The target is an Activator of Hsp90 ATPase homologue 1/2-like C-terminal domain-containing protein from Actinomycetes.

Target sequence: MDTQDRIEREIRIEAPAARVWQLVARPGWWIGDGDRSGHTVTTDGDLIVVHDPRYGKFPMYRVASDEPRYLAYRCSAVIDEPPRDGAATLVEFFLTEVGGGTVLRVVESGFGALDGTPAQRREAFEGNTDGWRQQLDIAKRDVESA

Starting antibody Fv, numbered sequentially along each chain: VH: QVQLQESGPGLVKPSETLSLTCTVSGFSRFAYLDHWVRQAPGKGLEWLGVINFRGDPYYNTPFTSRLTISVDTSKNQFSLKLSSVTAADTAVYYCARDTPSSQIHWGQGTLVTVSS VL: EIVLTQSPDFQSVTPKEKVTITCRASQSVGRKLHWYQQKPDQSPKLLIKHTSTLASGIPSRFSGSGSGTDFTLTINSLEAEDAATYYCQQSFGGLDTFGQGTKLEIK

Modelled complex:
């Protein structure tokens, strides 16, 4: 029986890590339909809220930053609510320079601890897996074309 | 797996209100947009409107005076009401759910005929 | 309202050939242009999201390109199962519209 807790995906971007970091350091760069120009970012204490005009609000906490190599957020899995136990995942970005380019690796974990049925947790895992594939492709396009 | 099912009367008299409900089964507790789209027999797709999970609707311009879309998040349902219908409103009506982390999911469609 | 005009309205094509379908927007939609396939008596199926991003499970023979007002759907080696009607859709500004459709038949 599969208990899927962790997504891991990576992509090679033909740019130095400092250039990739400019995108990755933007809170919620992975949210939405690939047009980030409509995002607004607000804060309430330590809580970061990314507002996508089409999809709504995405609350998160930045939990670690080691520029230009690593960045982590604790992200809410529940609409319009701050991250909490049973309703949050950890999103980690790793940047490694290789041969003049950068490997951007994303790890999202904590799906096994989400509230709900096993089927609900599996759907969240599978949906976000496809979502990360799409967002990493967009990130590569955007960084390389800049 | 997210599944959508339209329900409501298949026959509506002219000048009355067409009323449909879309029930979403499966799960998504993430942000989403819920759409209504229709297709007259032999014709193309026509976008009617959308509502976000907080209940904020946006309507296609020709329908702003006749169309109401609403959501009941506790039942994972959203609804369409189209007032003052005519034969031109005969169509297959589709509901659909769009999310930022997955593909858009469509209902199977339901034919609504406007006839005396 | 943003009007999307597809070309051609109809095309009859031979398997294995390359097919292009165009979509022109009456004003810029940036990259918020999507492509759908619809077979008779079926719901529409997303092929391409945001101009060029292939939807999950869609064969790689499908591709999209363009920006702003001019967009293209390409099927690089047509299969018999690709007989369908194809629609472009824009999601710019929150008021979506569809193109009128392109019906594709296979000889």
């Amino acid at each position: 029986m599969d208990t899927q807790d962790r997504i891991e995906r990576e992509i090679r971007i033909e740019a130095p890590a400092a250039r990739v970091w400019q995108l990755v350091a933007r809170p919620g760069w992975w949210i939405g339909d690939g047009d980030r120009s409509g995002h607004t970012v607000t804060t309430d204490g330590d809580l970061i809220v990314v507002h996508d005009p089409r999809y709504g609000k995405f609350p998160m906490y930045r939990v670690a930053s080691d520029e230009p190599r690593y960045l982590a957020y604790r992200c809410s899995a529940v609409i319009d609510e701050p991250p909490r136990d049973g309703a949050a995942t950890l999103v980690e970005f790793f940047l490694t320079e290789v041969g003049g380019g950068t490997v951007l690796r994303v790890v999202e974990s904590g799906f096994g601890a989400l509230d709900g049925t096993p089927a609900q947790r599996r759907e969240a895992f599978e949906g976000n897996t496809d979502g990360w594939r799409q967002q990493l492709d967009i990130a590569k396009r955007d960084v390389e074309s800049a | 797996q997210v599944q959508l099912q339209e329900s409501g009367p298949g026959l509506v008299k002219p000048s009355e209100t067409l009323s449909l409900t879309c029930t979403v089964s499966g799960f998504s507790r993430f942000a989403y947009l819920d759409h209504w789209v229709r297709q007259a027999p032999g014709k193309g797709l026509e976008w009617l409107g959308v509502i976000n999970f907080r209940g904020d609707p946006y309507y296609n311009t020709p329908f702003t005076s006749r169309l109401t879309i609403s959501v009941d998040t506790s039942k994972n349902q959203f609804s369409l009401k189209l007032s003052s219908v005519t034969a031109a409103d005969t169509a297959v009506y589709y509901c659909a759910r769009d999310t930022p982390s997955s593909q858009i999911h469509w209902g199977q469609g339901t034919l609504v005929t406007v006839s005396s | 309202e943003i009007v999307l005009t597809q070309s051609p309205d109809f095309q009859s094509v031979t398997p294995k050939e390359k097919v292009t379908i165009t979509c022109r927007a009456s004003q810029s939609v940036g990259r918020k242009l999507h492509w759908y396939q619809q077979k008779p008596d079926q719901s529409p199926k997303l092929l391409i999201k945001h101009t060029s991003t292939l939807a999950s499970g869609i064969p790689s023979r499908f591709s999209g390109s363009g920006s702003g007002t001019d967009f293209t759907l390409t099927i690089n080696s047509l299969e018999a199962e690709d007989a369908a009607t194809y629609y472009c859709q824009q999601s710019f500004g929150g008021l979506d519209t569809f193109g009128q459709g392109t019906k594709l038949e296979i000889k």

All structures and binding outcomes described here are computational predictions rather than measurements.

## Round 1: heavy S101R

Modelling heavy S101R, in CDR-H3, suggests better binding to the target. The starting design has no reliable placement, whereas the variant sets its arginine against target W30, N128 and W132, with a salt bridge to E108 and a hydrogen bond between its backbone and that of G131. A long, positive side chain plausibly suits this mix of aromatic and acidic groups. The variant becomes the parent.

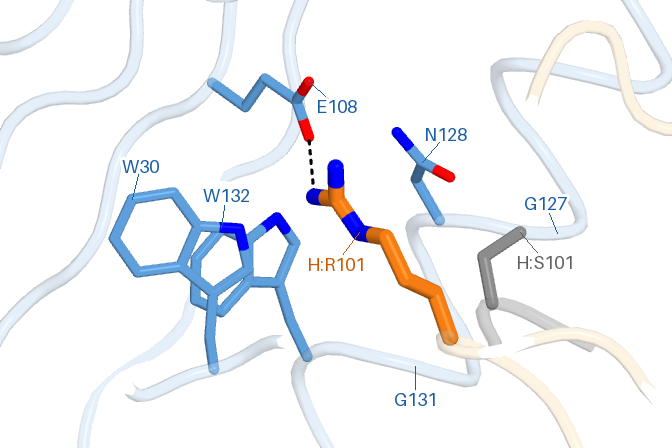
Heavy S101R, with the old side chain in gray, the new one in orange, and target residues including W30, E108, N128 and W132 in blue. These views use one predicted model apiece and draw its polar contacts as dashes; only those that persist from model to model count as bonds in the text.

## Round 2: heavy A31Y

After heavy A31Y, in CDR-H1, the predicted affinity is lower. The alanine rests against target Y55, while the tyrosine variant cannot be placed with confidence. There may be too little room for a ring, and alanine is retained.

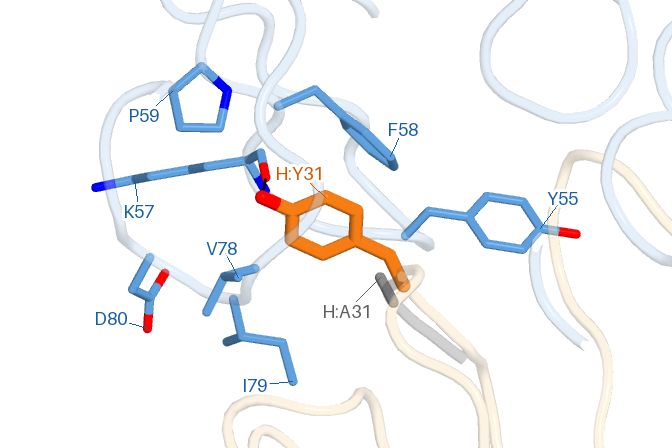
Heavy A31Y with target Y55, F58 and I79.

## Round 3: heavy L33D

Predicted affinity for the heavy L33D variant goes down sharply. This CDR-H1 leucine lies against target R54 and Y55, and with aspartate no dependable complex emerges. Although an acid might pair with the arginine, the site appears to need leucine's nonpolar surface. The parent is unchanged.

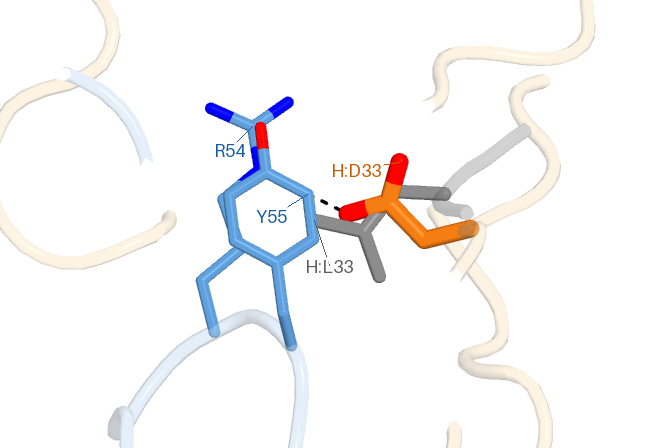
Heavy L33D with target R54 and Y55.

## Round 4: heavy S102R and light F92G

Modelling heavy S102R with light F92G suggests much poorer binding. The CDR-H3 serine contacts target G127, while the CDR-L3 phenylalanine has no consistent target partner. The variant lacks a reliable binding mode and is discarded, with neither substitution's effect isolated.

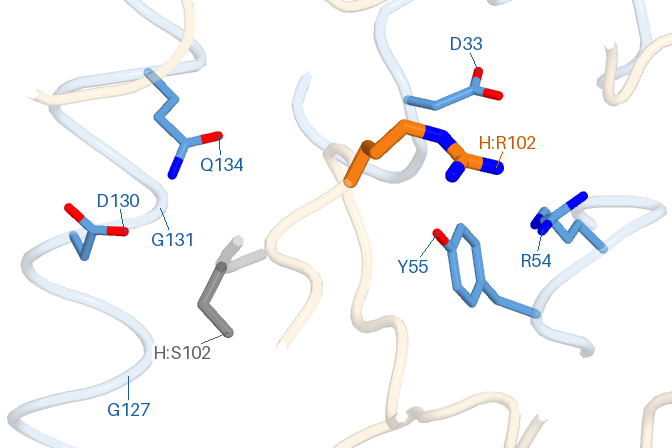
Heavy S102R, superimposed on the parent's pose, with target G127, D130, G131 and Q134.

## Round 5: heavy H35Y

After heavy H35Y, in CDR-H1, the computed affinity is lower. The histidine only grazes target R54, yet tyrosine leaves the antibody's placement uncertain. So marginal a contact does not explain the loss. Histidine stays.

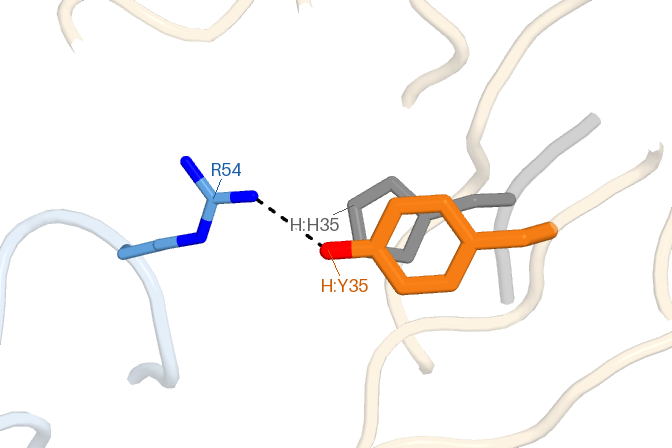
Heavy H35Y beside target R54.

## Round 6: heavy S102R and light G94D

Predicted affinity for the variant combining heavy S102R and light G94D goes down steeply. The serine sits against target G127, and the CDR-L3 glycine makes no persistent target contact. With both replaced, no well-defined complex is found. The arginine shared with round 4 is a possible cause, though untested alone so far, and the pair is dropped.

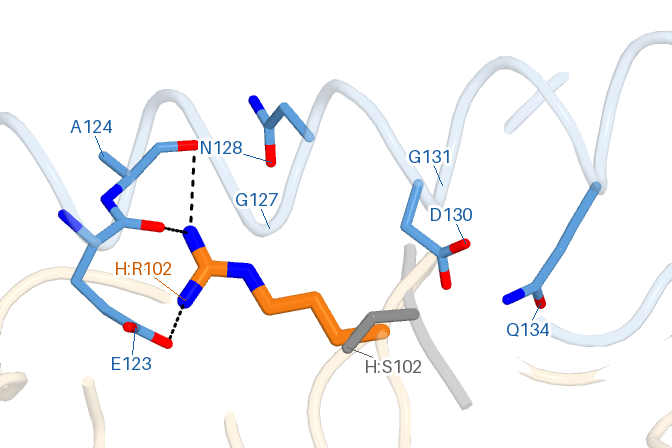
Heavy S102R with target E123, G127, N128 and D130.

## Round 7: heavy H35Q

Modelling heavy H35Q suggests poorer binding. The histidine's faint contact with target R54 again gives way to an uncertain placement. Because both a larger ring and a flexible amide fare worse, histidine may help support the antibody's own loops, and it is kept.

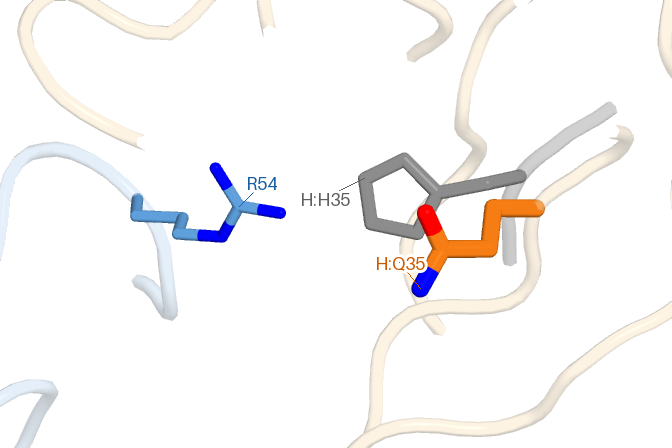
Heavy H35Q beside target R54.

## Round 8: heavy F27Y

After heavy F27Y, in CDR-H1, the expected affinity is about the same. Phenylalanine brushes target E123, and tyrosine brushes Q120 as well. The heavy Q1 backbone gains a hydrogen bond to target E123, while heavy R29 trades target L114 for D115. These shifts appear to bring no net benefit, and the parent stands.

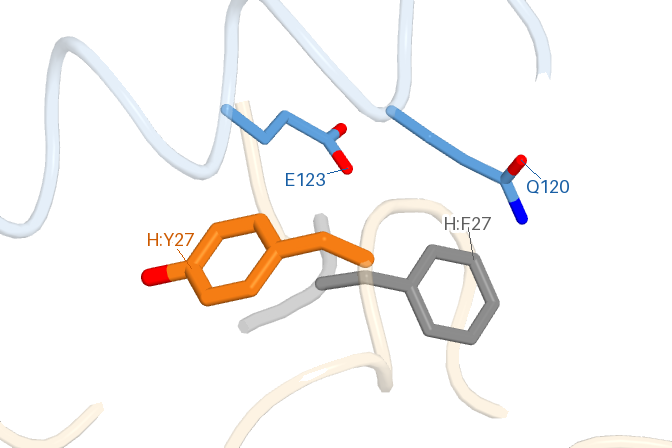
Heavy F27Y with target Q120 and E123.

## Round 9: light T53I

Predicted affinity for the light T53I variant goes up. Threonine at this CDR-L2 position contacts only target I138, whereas isoleucine also reaches Q134, D137 and R141. The larger nonpolar side chain probably covers this helix face better, including the carbon stems of its polar residues. The substitution is carried forward.

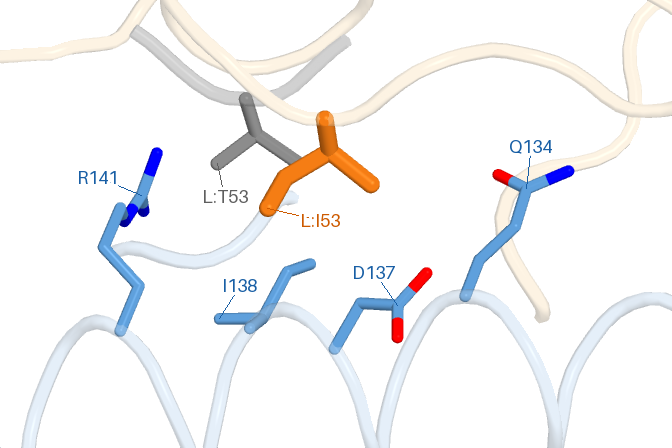
Light T53I with target Q134, D137, I138 and R141.

## Round 10: heavy S102R

Modelling heavy S102R alone suggests poorer binding. In this background neither serine nor arginine holds a consistent target contact. Heavy V2 gains packing against target E123, but heavy R29 loses its main-chain hydrogen bond with target I79, so the penalty may be indirect. All three variants carrying this arginine fall below their parents, and serine remains.

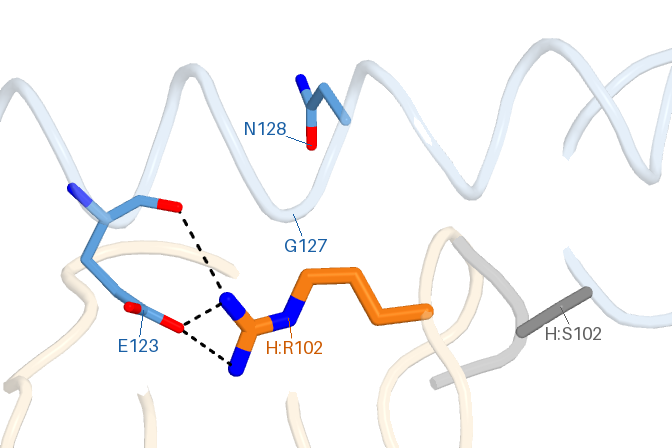
Heavy S102R, with the parent superimposed on the variant's pose, near target E123, G127 and N128.

## Round 11: light D96E

After light D96E, in CDR-L3, the predicted affinity is essentially the same. Both acids form a salt bridge with target R54, whose flexible side chain seems to accommodate either length. The parent keeps aspartate.

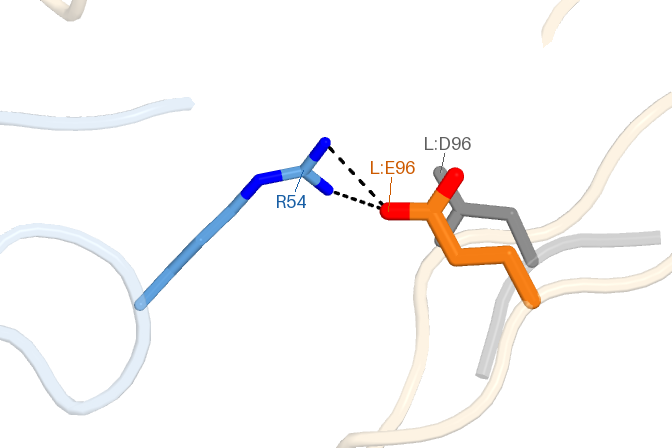
Light D96E beside target R54.

## Round 12: light T51Q

Predicted affinity for the light T51Q variant stays about the same. The CDR-L2 threonine scarcely reaches target R141, while glutamine hydrogen bonds to it. The cost of ordering and desolvating the longer side chain may offset that bond. The substitution is not adopted.

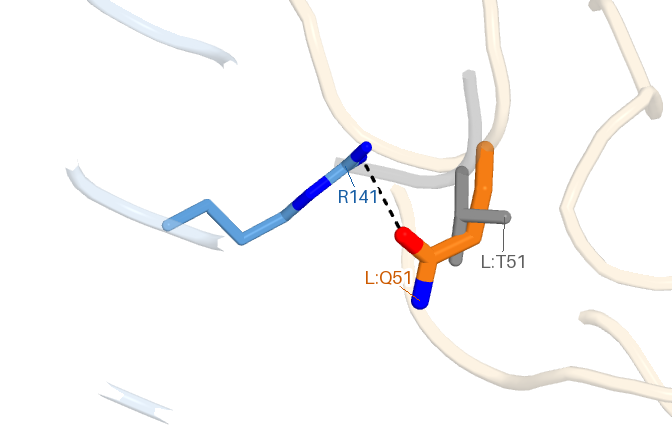
Light T51Q beside target R141.

## Round 13: heavy S28M and light S56H

Modelling heavy S28M with light S56H suggests largely unchanged binding. In CDR-H1, methionine gives up the serine's slight contact with target I79. In CDR-L2, histidine preserves a hydrogen bond to target D130 and adds packing there. Heavy R29 meanwhile loses contact with target A77 and L114, along with its backbone bond to I79. Gains and losses may cancel, and neither substitution is kept.

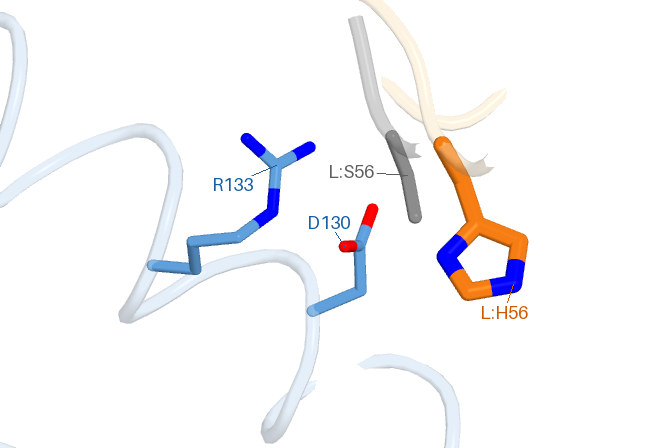
Light S56H with target D130 and R133.

## Round 14: light L54S

After light L54S, in CDR-L2, the computed affinity is about the same. The leucine's backbone hydrogen bonds to target R133, whereas serine has no lasting target contact. That bond appears dispensable, although the parent retains leucine.

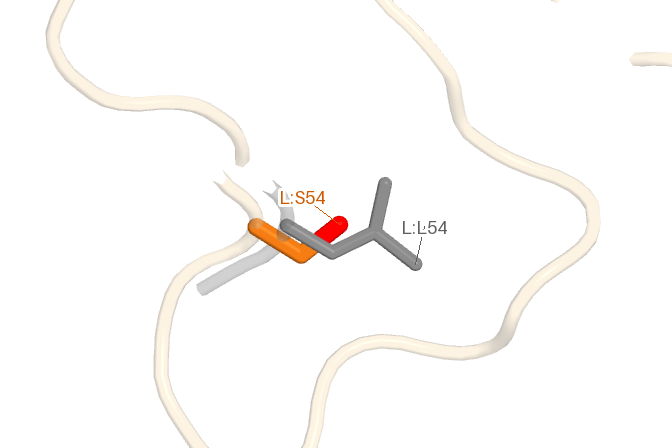
Light L54S, with no target residue near enough to be drawn.

## Round 15: heavy D98Q and light R31Y

Predicted affinity for the variant with heavy D98Q and light R31Y goes up. In CDR-H3, glutamine gives up a salt bridge with target R54 and a hydrogen bond to Y55, but still lies against Y55 and now bonds to D33. In CDR-L1, tyrosine keeps the packing against target R141, losing a salt bridge with D142 and a hydrogen bond to S145. Heavy A31 also gains contact with target F58, and heavy N52 bonds to the target R54 backbone.

Neutral side chains may fit these mixed-charge surroundings better, since light R31 stands close to the like charge of target R141. Neither substitution can be credited alone, and both are carried forward.

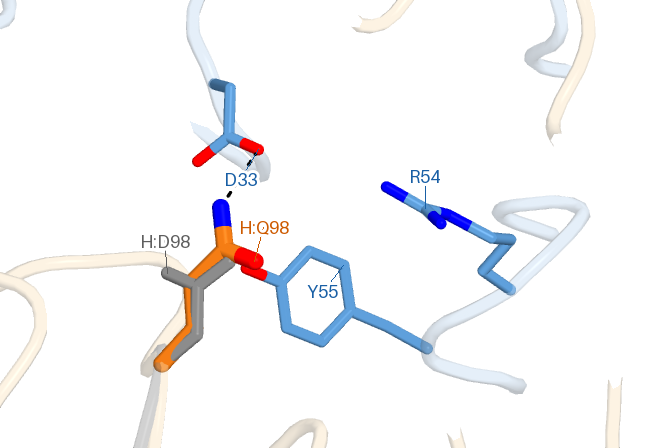
Heavy D98Q with target D33, R54 and Y55.

## Round 16: heavy R29L

Modelling heavy R29L, in CDR-H1, suggests better binding. Arginine contacts target A77 and L114 and bonds to the D115 backbone, while leucine settles against L114, Q120 and R121. Heavy V2, F30 and R54 gain packing with target E123, F111 and D80, respectively. Heavy A31 loses contact with target Y55, and the heavy F27 backbone and light S56 lose hydrogen bonds to target E123 and D130. An uncharged, nonpolar residue plausibly suits a site beside target L114 and R121, though the wider rearrangement may contribute. This variant becomes the parent.

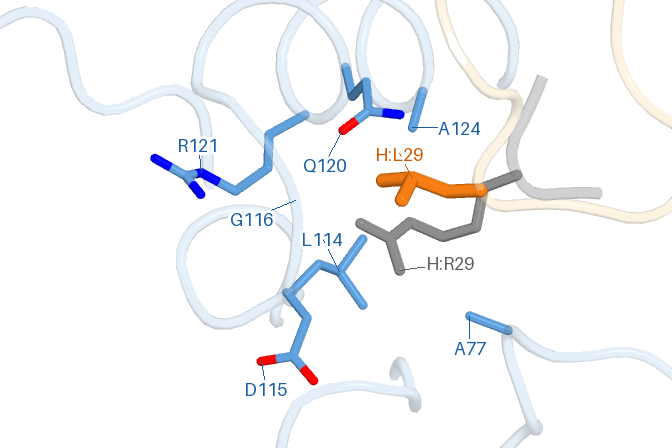
Heavy R29L with target A77, L114, D115, Q120 and R121.

## Round 17: heavy F30T and light K32N

After heavy F30T and light K32N, the predicted affinity is higher. The CDR-H1 phenylalanine rests on target A77, F111 and A124, whereas threonine only skims A77 and I79. The CDR-L1 lysine grazes target D33 and S37, whereas asparagine lies against D35 and hydrogen bonds to it. Heavy L29 gains a backbone bond with target I79 but loses R121, heavy A31 loses target I79, and heavy F53 replaces heavy R54 in packing against target D80. The new polar contact, a resettled CDR-H1, or both may explain the gain. Both substitutions are kept.

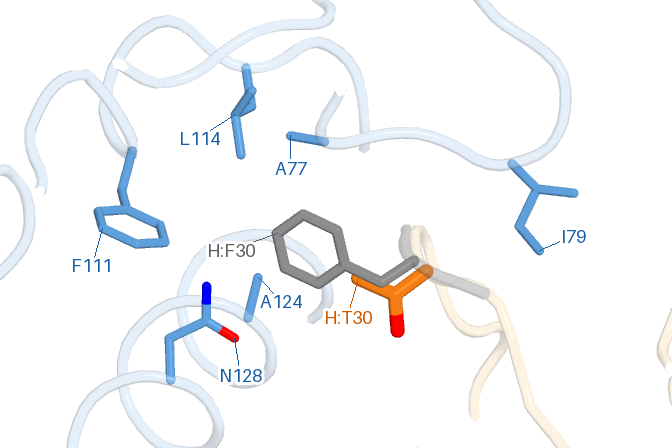
Heavy F30T with target A77, I79, F111 and A124.

## The resulting design

The best design combines heavy R29L, F30T, D98Q and S101R with light R31Y, K32N and T53I. It has a confidently modelled interface and is predicted to bind far better than the starting antibody.

Final sequence: VH: QVQLQESGPGLVKPSETLSLTCTVSGFSLTAYLDHWVRQAPGKGLEWLGVINFRGDPYYNTPFTSRLTISVDTSKNQFSLKLSSVTAADTAVYYCARQTPRSQIHWGQGTLVTVSS VL: EIVLTQSPDFQSVTPKEKVTITCRASQSVGYNLHWYQQKPDQSPKLLIKHTSILASGIPSRFSGSGSGTDFTLTINSLEAEDAATYYCQQSFGGLDTFGQGTKLEIK

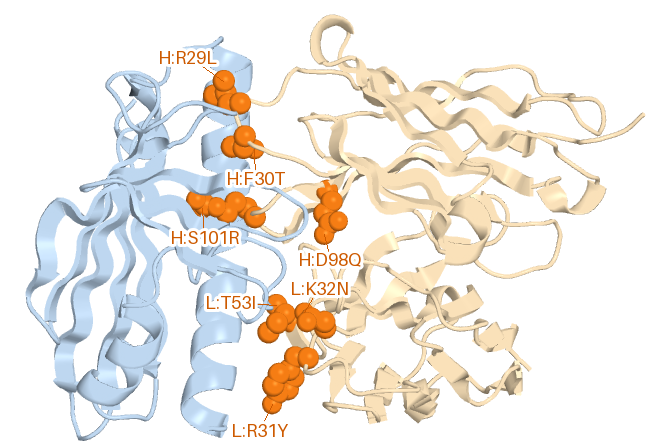
The final complex, with the target in pale blue, the antibody in pale orange, and side chains that differ from the start as orange spheres.

The predictions favor an arginine at heavy 101 that lies against target W30 and N128 and pairs with E108. They also favor aliphatic side chains at three sites: leucine at heavy 33 against target R54 and Y55, leucine at heavy 29 against target L114 and Q120, and isoleucine at light 53 against target Q134, D137 and I138. Salt bridges join light K49 to target D33, heavy R54 to target D80, and light D96 to target R54, the last tolerating either acid.

Neutral residues are favored at heavy Q98, light Y31 and light N32, facing target D33, R141 and D35, as is the small heavy T30, although these preferences rest on paired substitutions. The predictions argue against tyrosine at heavy 31, aspartate at heavy 33, tyrosine or glutamine in place of heavy H35, and arginine at heavy 102, where the final serine bonds to the target G32 backbone. An added hydrogen bond alone, as at light 51, need not improve predicted binding.